A phenylalanine in a loop of the target, a lithostathine-1-alpha-like protein from skates (Rajidae), sits at the heart of the site where a nanobody is modelled to bind. Every structure and outcome here comes from computation, not experiment.

Target sequence: MPAASYTKDNVFIRAEKTWIEAQNFCRVEHSDLVSIQSLEENALVAQVLQSDMPAWIGLFNRHQSEYSWMWANGDEFIYSNWDNFYPMDYATMSVCVIMLNGRWKDVPCDFKFSFVCYRG

Starting nanobody: EVQLVESGGGLVQAGGSLRLSCAASGRTSSIKRMGWFRQAPGKERTFVARIRWNGDTTYYADSVKGRFTISRDNAKNTVYLQMNSLKPEDTAIYYCAALVELREAEFKTYWGQGTQVTVSS

Predicted starting complex, target first:
Amino acid sequence: MPAASYTKDNVFIRAEKTWIEAQNFCRVEHSDLVSIQSLEENALVAQVLQSDMPAWIGLFNRHQSEYSWMWANGDEFIYSNWDNFYPMDYATMSVCVIMLNGRWKDVPCDFKFSFVCYRG
Amino acid sequence: EVQLVESGGGLVQAGGSLRLSCAASGRTSSIKRMGWFRQAPGKERTFVARIRWNGDTTYYADSVKGRFTISRDNAKNTVYLQMNSLKPEDTAIYYCAALVELREAEFKTYWGQGTQVTVSS
Repeated sequence: MPAASYTKDNVFIRAEKTWIEAQNFCRVEHSDLVSIQSLEENALVAQVLQSDMPAWIGLFNRHQSEYSWMWANGDEFIYSNWDNFYPMDYATMSVCVIMLNGRWKDVPCDFKFSFVCYRG
Repeated sequence: EVQLVESGGGLVQAGGSLRLSCAASGRTSSIKRMGWFRQAPGKERTFVARIRWNGDTTYYADSVKGRFTISRDNAKNTVYLQMNSLKPEDTAIYYCAALVELREAEFKTYWGQGTQVTVSS
């Protein structure tokens, strides 16, 4: 059977960091902040989190040359699970995304939260 | 704190119309959006329509586009849902909701108690 290099895990890191700090932490482990491409993947990420504990995921929006959502690892944005009334669509602010109880909320990237890496 | 009170629900024949109202009270100056959600028997609560509190931007679920209209009256701190061409599948408890900013980029959703809409064939 293939070695651990073919196994991917979602890893919850209980440490309060800004989104950039969290991304750097994840990248030191040769991974990135988690990307979510389906309802099934969303459920797997939600499983590693504690109830009522917000955590960064790898989604962000720079609001620079175009208004678009981007995954930190470069994955295409094809799936979303926004909470009620979200995204807030901040027109002039870079925003990053937390998961809370399986649903997504955009917030300022300089807020500090726990976060989810993937390990590849 | 924000309190929401819905009214205007009831029994109506298919093809009919109803107008729901939701009056907001309390710290209404911090409301950023208001909207309507509904819950059919045995199902999860789903989005129906929303409106920005300080603007004209509205959004609708595909299942209600062209039939339902959300509007607001800021003087009365009230949002409305005009429901036309009602169908039996519109039968649900309709909930008003308000998205309130507690502090910079920190939001909370407040819910009303719901009002029953029943559409008979």

Numbering runs sequentially along each chain, not by an antibody scheme. That phenylalanine is the target's Phe85, initially surrounded by the binder's Arg33, Phe37, Arg50, Ala97, Leu99 and Thr109. Each round alters the template, meaning the best design so far, and is judged against it.

Does predicted binding go down after A97L? Yes, it does. The binder's Ala97, in CDR3, rests against the target's Phe85, and the leucine variant finds no reliable pose. The larger side chain probably lacks room, so alanine stays.

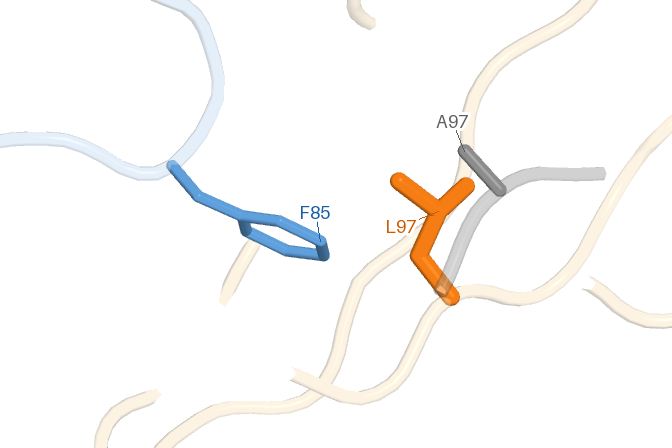
A97L beside the target's Phe85, with the old side chain gray, the new one orange and target residues blue. Only one of the repeated predictions is pictured each time, with dashes for its possible hydrogen bonds; a bond that most other predictions lack is treated as absent in the text.

Is F107L predicted to make the better binder? No, a worse one. Phe107 in CDR3 lies against the target's Met88 and Tyr90, while with leucine the complex cannot be placed confidently. A broad ring may cover this surface better, and it is retained.

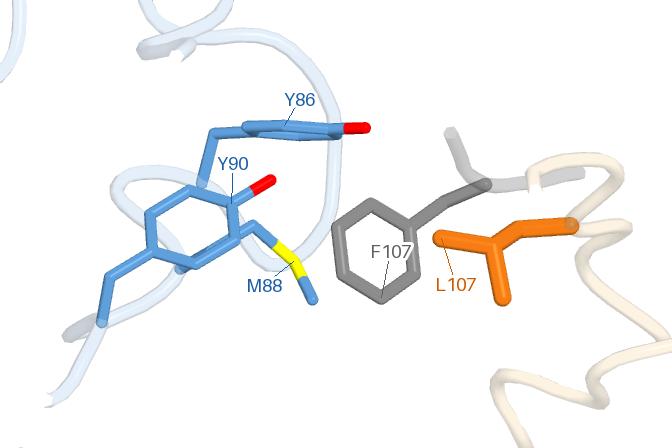
F107L with the target's Tyr86, Met88 and Tyr90.

Would A105F disrupt binding? No, it is predicted to enhance it. Ala105 in CDR3 reaches only the target's Pro108, whereas phenylalanine also meets Tyr90 and Phe111. Filling this hydrophobic patch seems to outweigh the contact that the binder's Phe107 loses with the target's Tyr90. A105F enters the template.

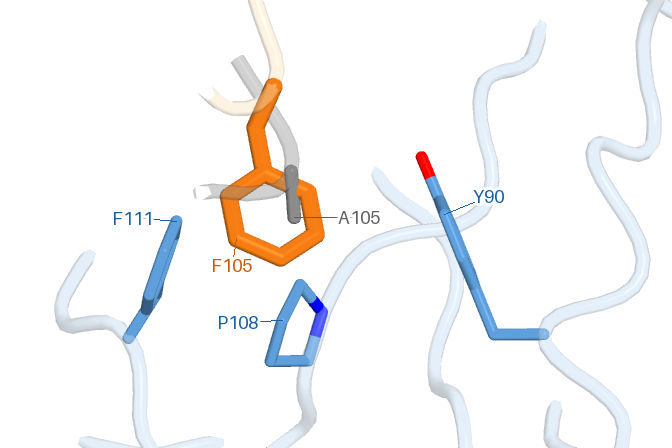
A105F with the target's Tyr90, Pro108 and Phe111.

What is L99Y likely to do to binding? Diminish it sharply, by prediction. Leu99 in CDR3 nestles against the target's Phe85 and Met88, and tyrosine leaves no dependable pose. Its rigid ring may be too bulky here. Leucine remains.

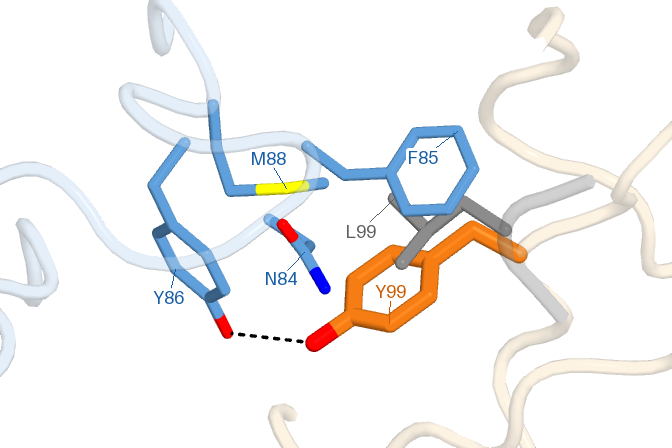
L99Y with the target's Asn84, Phe85, Tyr86 and Met88.

If we make Y59K, do we lose affinity? No, we are predicted to gain it. Neither tyrosine nor lysine at this CDR2 position holds a steady contact with the target, so the contacts do not explain the gain. Y59K joins A105F in the template.

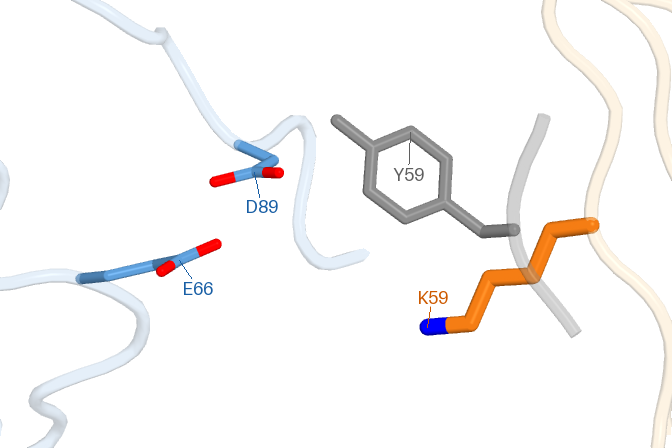
Y59K with the target's Glu66 and Asp89.

Is F105Q bad news for the binder? Yes, very bad news for predicted binding. In the current template, Phe105 touches the target's Tyr90, Met93, Pro108 and Phe111. Glutamine keeps the last two and hydrogen-bonds to Tyr90, but loses Met93. One polar bond apparently cannot replace a ring on this greasy patch, so phenylalanine stays.

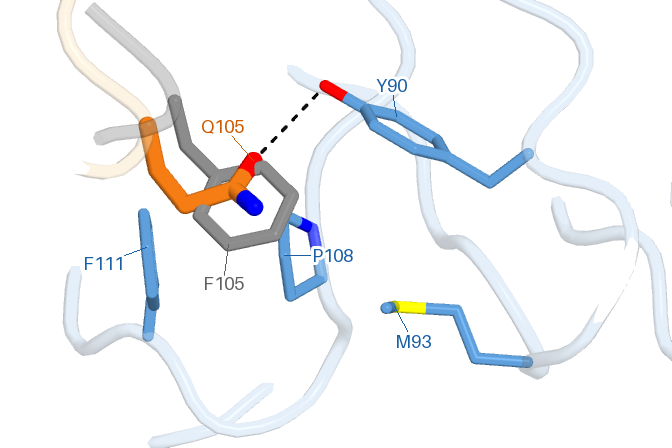
F105Q with the target's Tyr90, Met93, Pro108 and Phe111.

After A97G, does binding drop? No, the prediction stays about level. Without alanine's methyl group, the binder's residue 97 only grazes the target's Phe85, which suggests that this contact contributes little. The template keeps alanine.

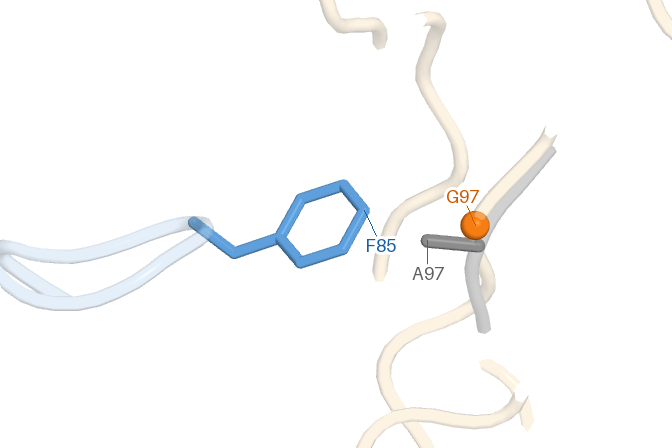
A97G beside the target's Phe85.

Is the L99K variant predicted to bind better? No, far worse. Leucine's packing against the target's Phe85 and Met88 gives way to an uncertain pose. A charge is probably costly between these nonpolar side chains, and Leu99 is kept.

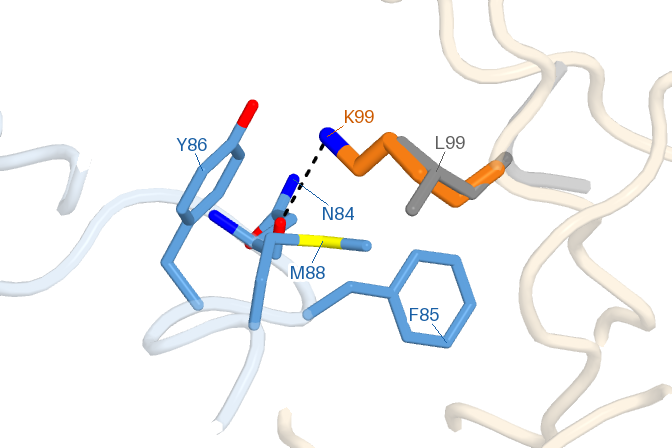
L99K with the target's Asn84, Phe85, Tyr86 and Met88.

Would T109Y harm binding? Yes, severely in the model. Thr109 in CDR3 touches only the target's Phe85. Tyrosine keeps that contact and reaches the target's Asp83 and Asn84, hydrogen-bonding to the former and to the latter's backbone. Elsewhere, the binder's Arg50 gains a salt bridge to the target's Asp89, while its Phe105 loses the target's Met93. These mostly added contacts do not account for so large a fall. Threonine remains.

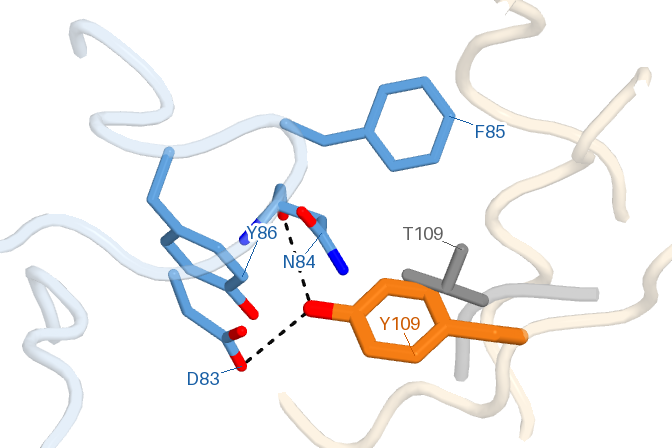
T109Y with the target's Asp83, Asn84, Phe85 and Tyr86.

What should we expect from K32Y+R33Y? Stronger predicted binding. In CDR1, Lys32 has no steady partner, while Tyr32 leans on the target's Met88 and hydrogen-bonds to Asp89. Arg33 bonds to the target's backbone at Phe85 and Met88 and packs against both. Tyr33 keeps the packing, extends it to Asp89, and bonds instead to that residue's side chain and backbone. Tyrosine plausibly suits a loop offering both nonpolar surface and a carboxylate, though this round cannot divide the credit. Both substitutions are carried forward.

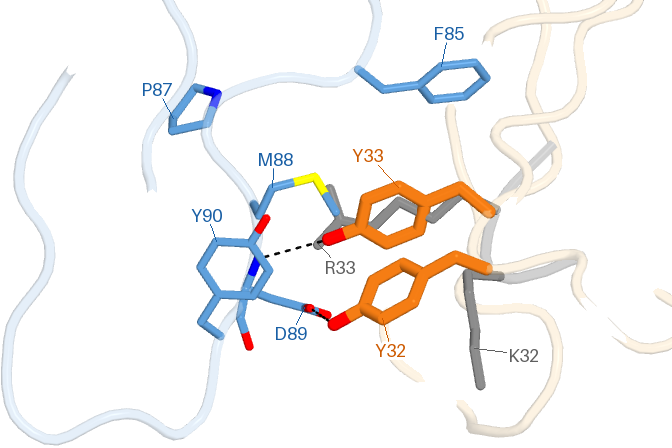
K32Y+R33Y with the target's Phe85, Pro87, Met88, Asp89 and Tyr90.

Does F107D cost us affinity? Yes, predicted affinity falls. The binder's Phe107 packs against the target's Met88. Aspartate trades this for a hydrogen bond to the target's Tyr86 and a salt bridge to its Lys105, but sits near the like charge of its Asp83. The binder gains some contacts elsewhere, yet its Tyr32 and Leu99 also lose the target's Met88. Uncovering that methionine and pairing like charges may outweigh the new bonds. Phe107 stays.

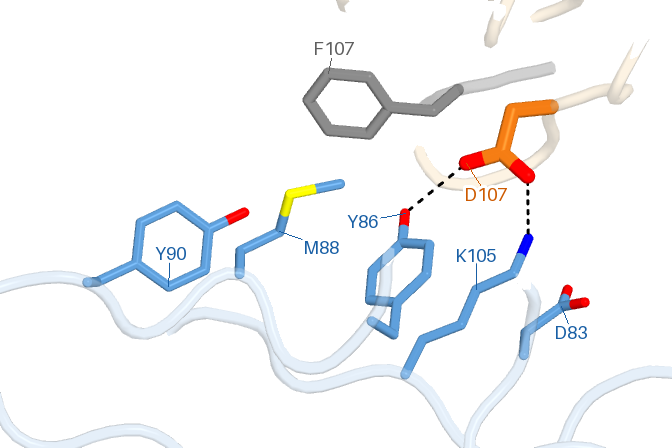
F107D with the target's Asp83, Tyr86, Met88, Tyr90 and Lys105.

Is L99P+T109Y unwelcome news? Yes, predicted binding is far weaker. Both original CDR3 residues touch the target's Phe85, with leucine also on Met88, and the variant has no convincing pose. Proline may distort the backbone, but T109Y already fares badly alone, so proline's share is unknown. Neither is adopted.

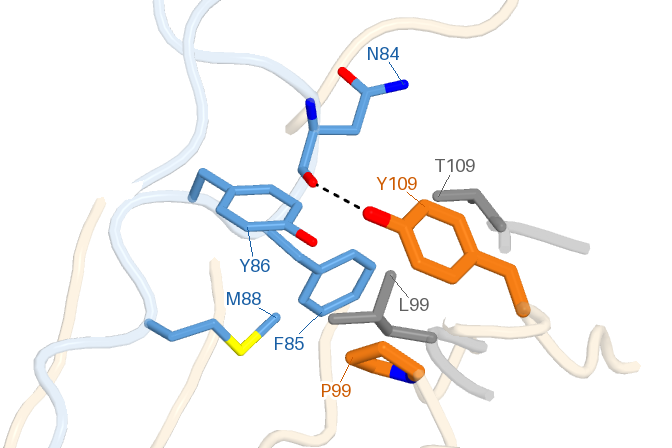
L99P+T109Y with the target's Asn84, Phe85, Tyr86 and Met88.

Does binding decline with A97V? Yes, steeply in the prediction. Valine still touches the target's Phe85, but that ring gains the binder's Phe47 as a neighbor and loses its Thr109. The branched side chain may nudge the ring out of place, consistent with glycine being tolerated and leucine not. Alanine is retained.

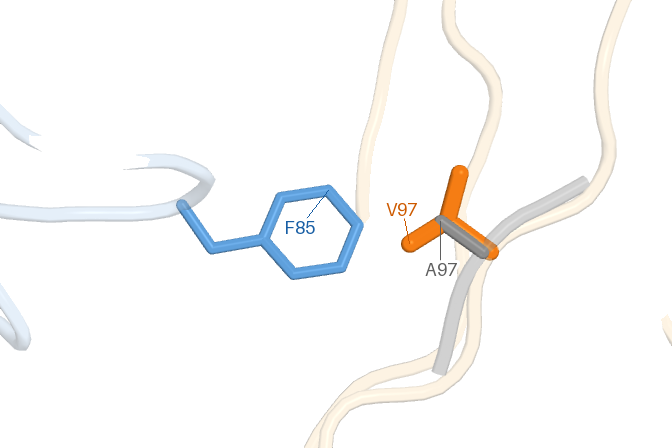
A97V beside the target's Phe85.

Does Y33M give a better predicted binder? No, a worse one. Methionine keeps the contact with the target's Phe85 but gives up Met88 and all of tyrosine's interactions with Asp89. This suggests that the binder's Tyr33 contributes in its own right, and it stays.

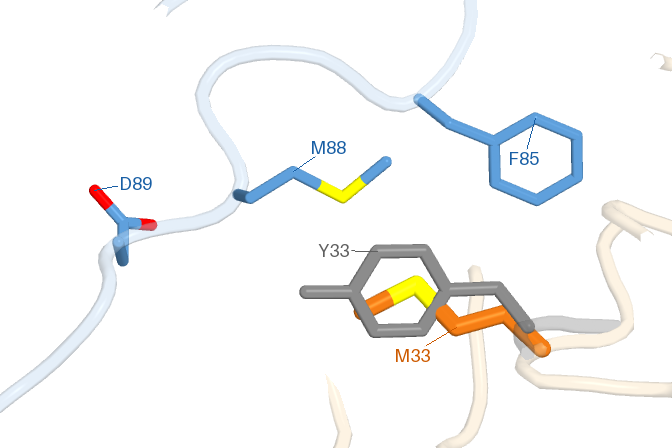
Y33M with the target's Phe85, Met88 and Asp89.

Would R52Y+K59M disturb binding? Yes, the predicted loss is large. In CDR2, Arg52 only brushes the target's Asp89 and Lys59 its Pro87, and neither replacement makes a lasting contact. Removing two positive charges near an acidic residue might matter, but such faint contacts explain little, and neither substitution can be singled out. The template is unchanged.

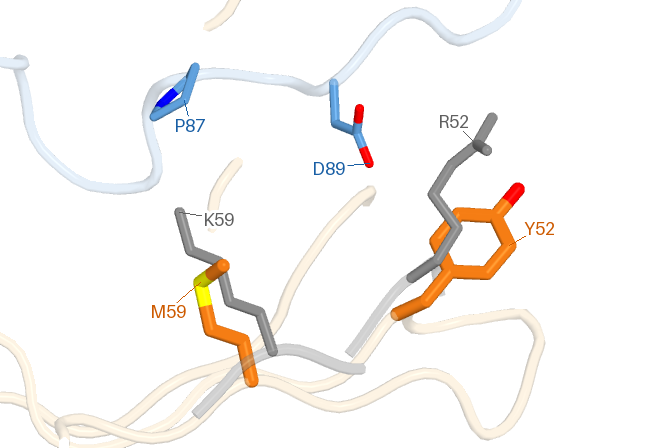
R52Y+K59M with the target's Pro87 and Asp89.

What is the likely effect of R50Y+K59V? Much weaker predicted binding. Arg50 in CDR2 lies against the target's Phe85 and hydrogen-bonds to the backbone of Phe85 and Pro87, while the binder's Lys59 hardly reaches the target. The variant yields no trustworthy pose. Losing arginine's bonds is a plausible cause, though K59V may contribute. Both are discarded.

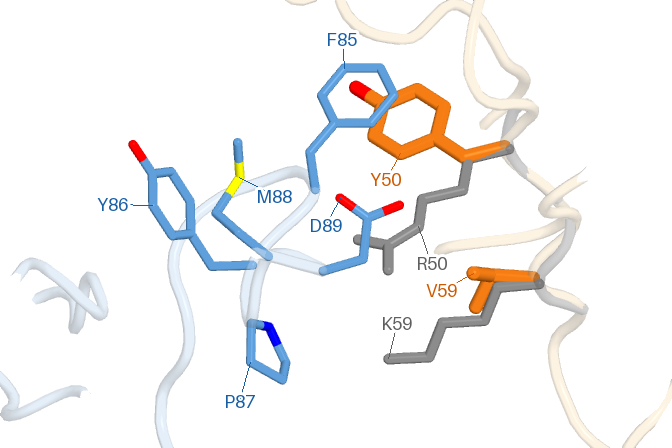
R50Y+K59V, laid onto the earlier design's pose, with the target's Phe85, Tyr86, Pro87, Met88 and Asp89.

If we make Y32M+Y33R, is affinity lost? Yes, a great deal by prediction. The binder's Met32 holds neither of tyrosine's contacts with the target's Met88 and Asp89. Arg33 packs against the target's Phe85 and Met88 and bonds to the loop's backbone again, but does not engage Asp89. Losing both tyrosines' hold on that aspartate may explain the drop. They remain in the template.

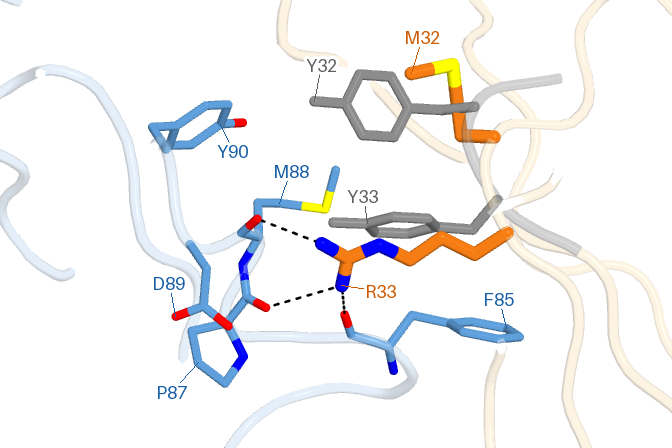
Y32M+Y33R with the target's Phe85, Pro87, Met88, Asp89 and Tyr90.

The best design overall carries K32Y+R33Y+Y59K+A105F. It is predicted to bind far better than the starting nanobody, with moderate confidence in the modelled interface.

Final sequence: EVQLVESGGGLVQAGGSLRLSCAASGRTSSIYYMGWFRQAPGKERTFVARIRWNGDTTKYADSVKGRFTISRDNAKNTVYLQMNSLKPEDTAIYYCAALVELREFEFKTYWGQGTQVTVSS

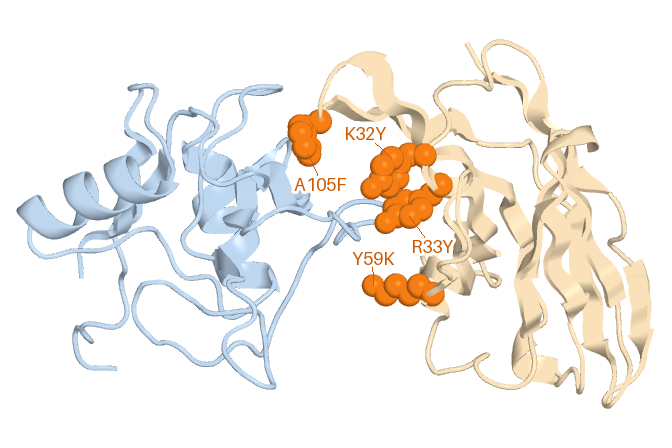
The final complex, with the target pale blue, the binder pale orange and the side chains that differ from the start as orange spheres.

The predictions favor a binder that encloses the target's Phe85 without crowding it: alanine or glycine at binder position 97, leucine at 99 and threonine at 109. The binder's Phe37 and Arg50 complete that enclosure, with arginine bonding to the loop's backbone, although neither is tested alone. Tyrosines at 32 and 33 suit the target's Met88 and Asp89. Phenylalanine is favored at binder position 107, against the target's Met88, and at 105, against its Tyr90, Pro108 and Phe111. Lysine is preferred to tyrosine at binder position 59, for reasons that remain unclear.

On the binder, the predictions argue against anything larger than alanine at 97, tyrosine or lysine at 99, tyrosine at 109, and trading the rings at 105 and 107 for polar side chains, even when these offer new hydrogen bonds.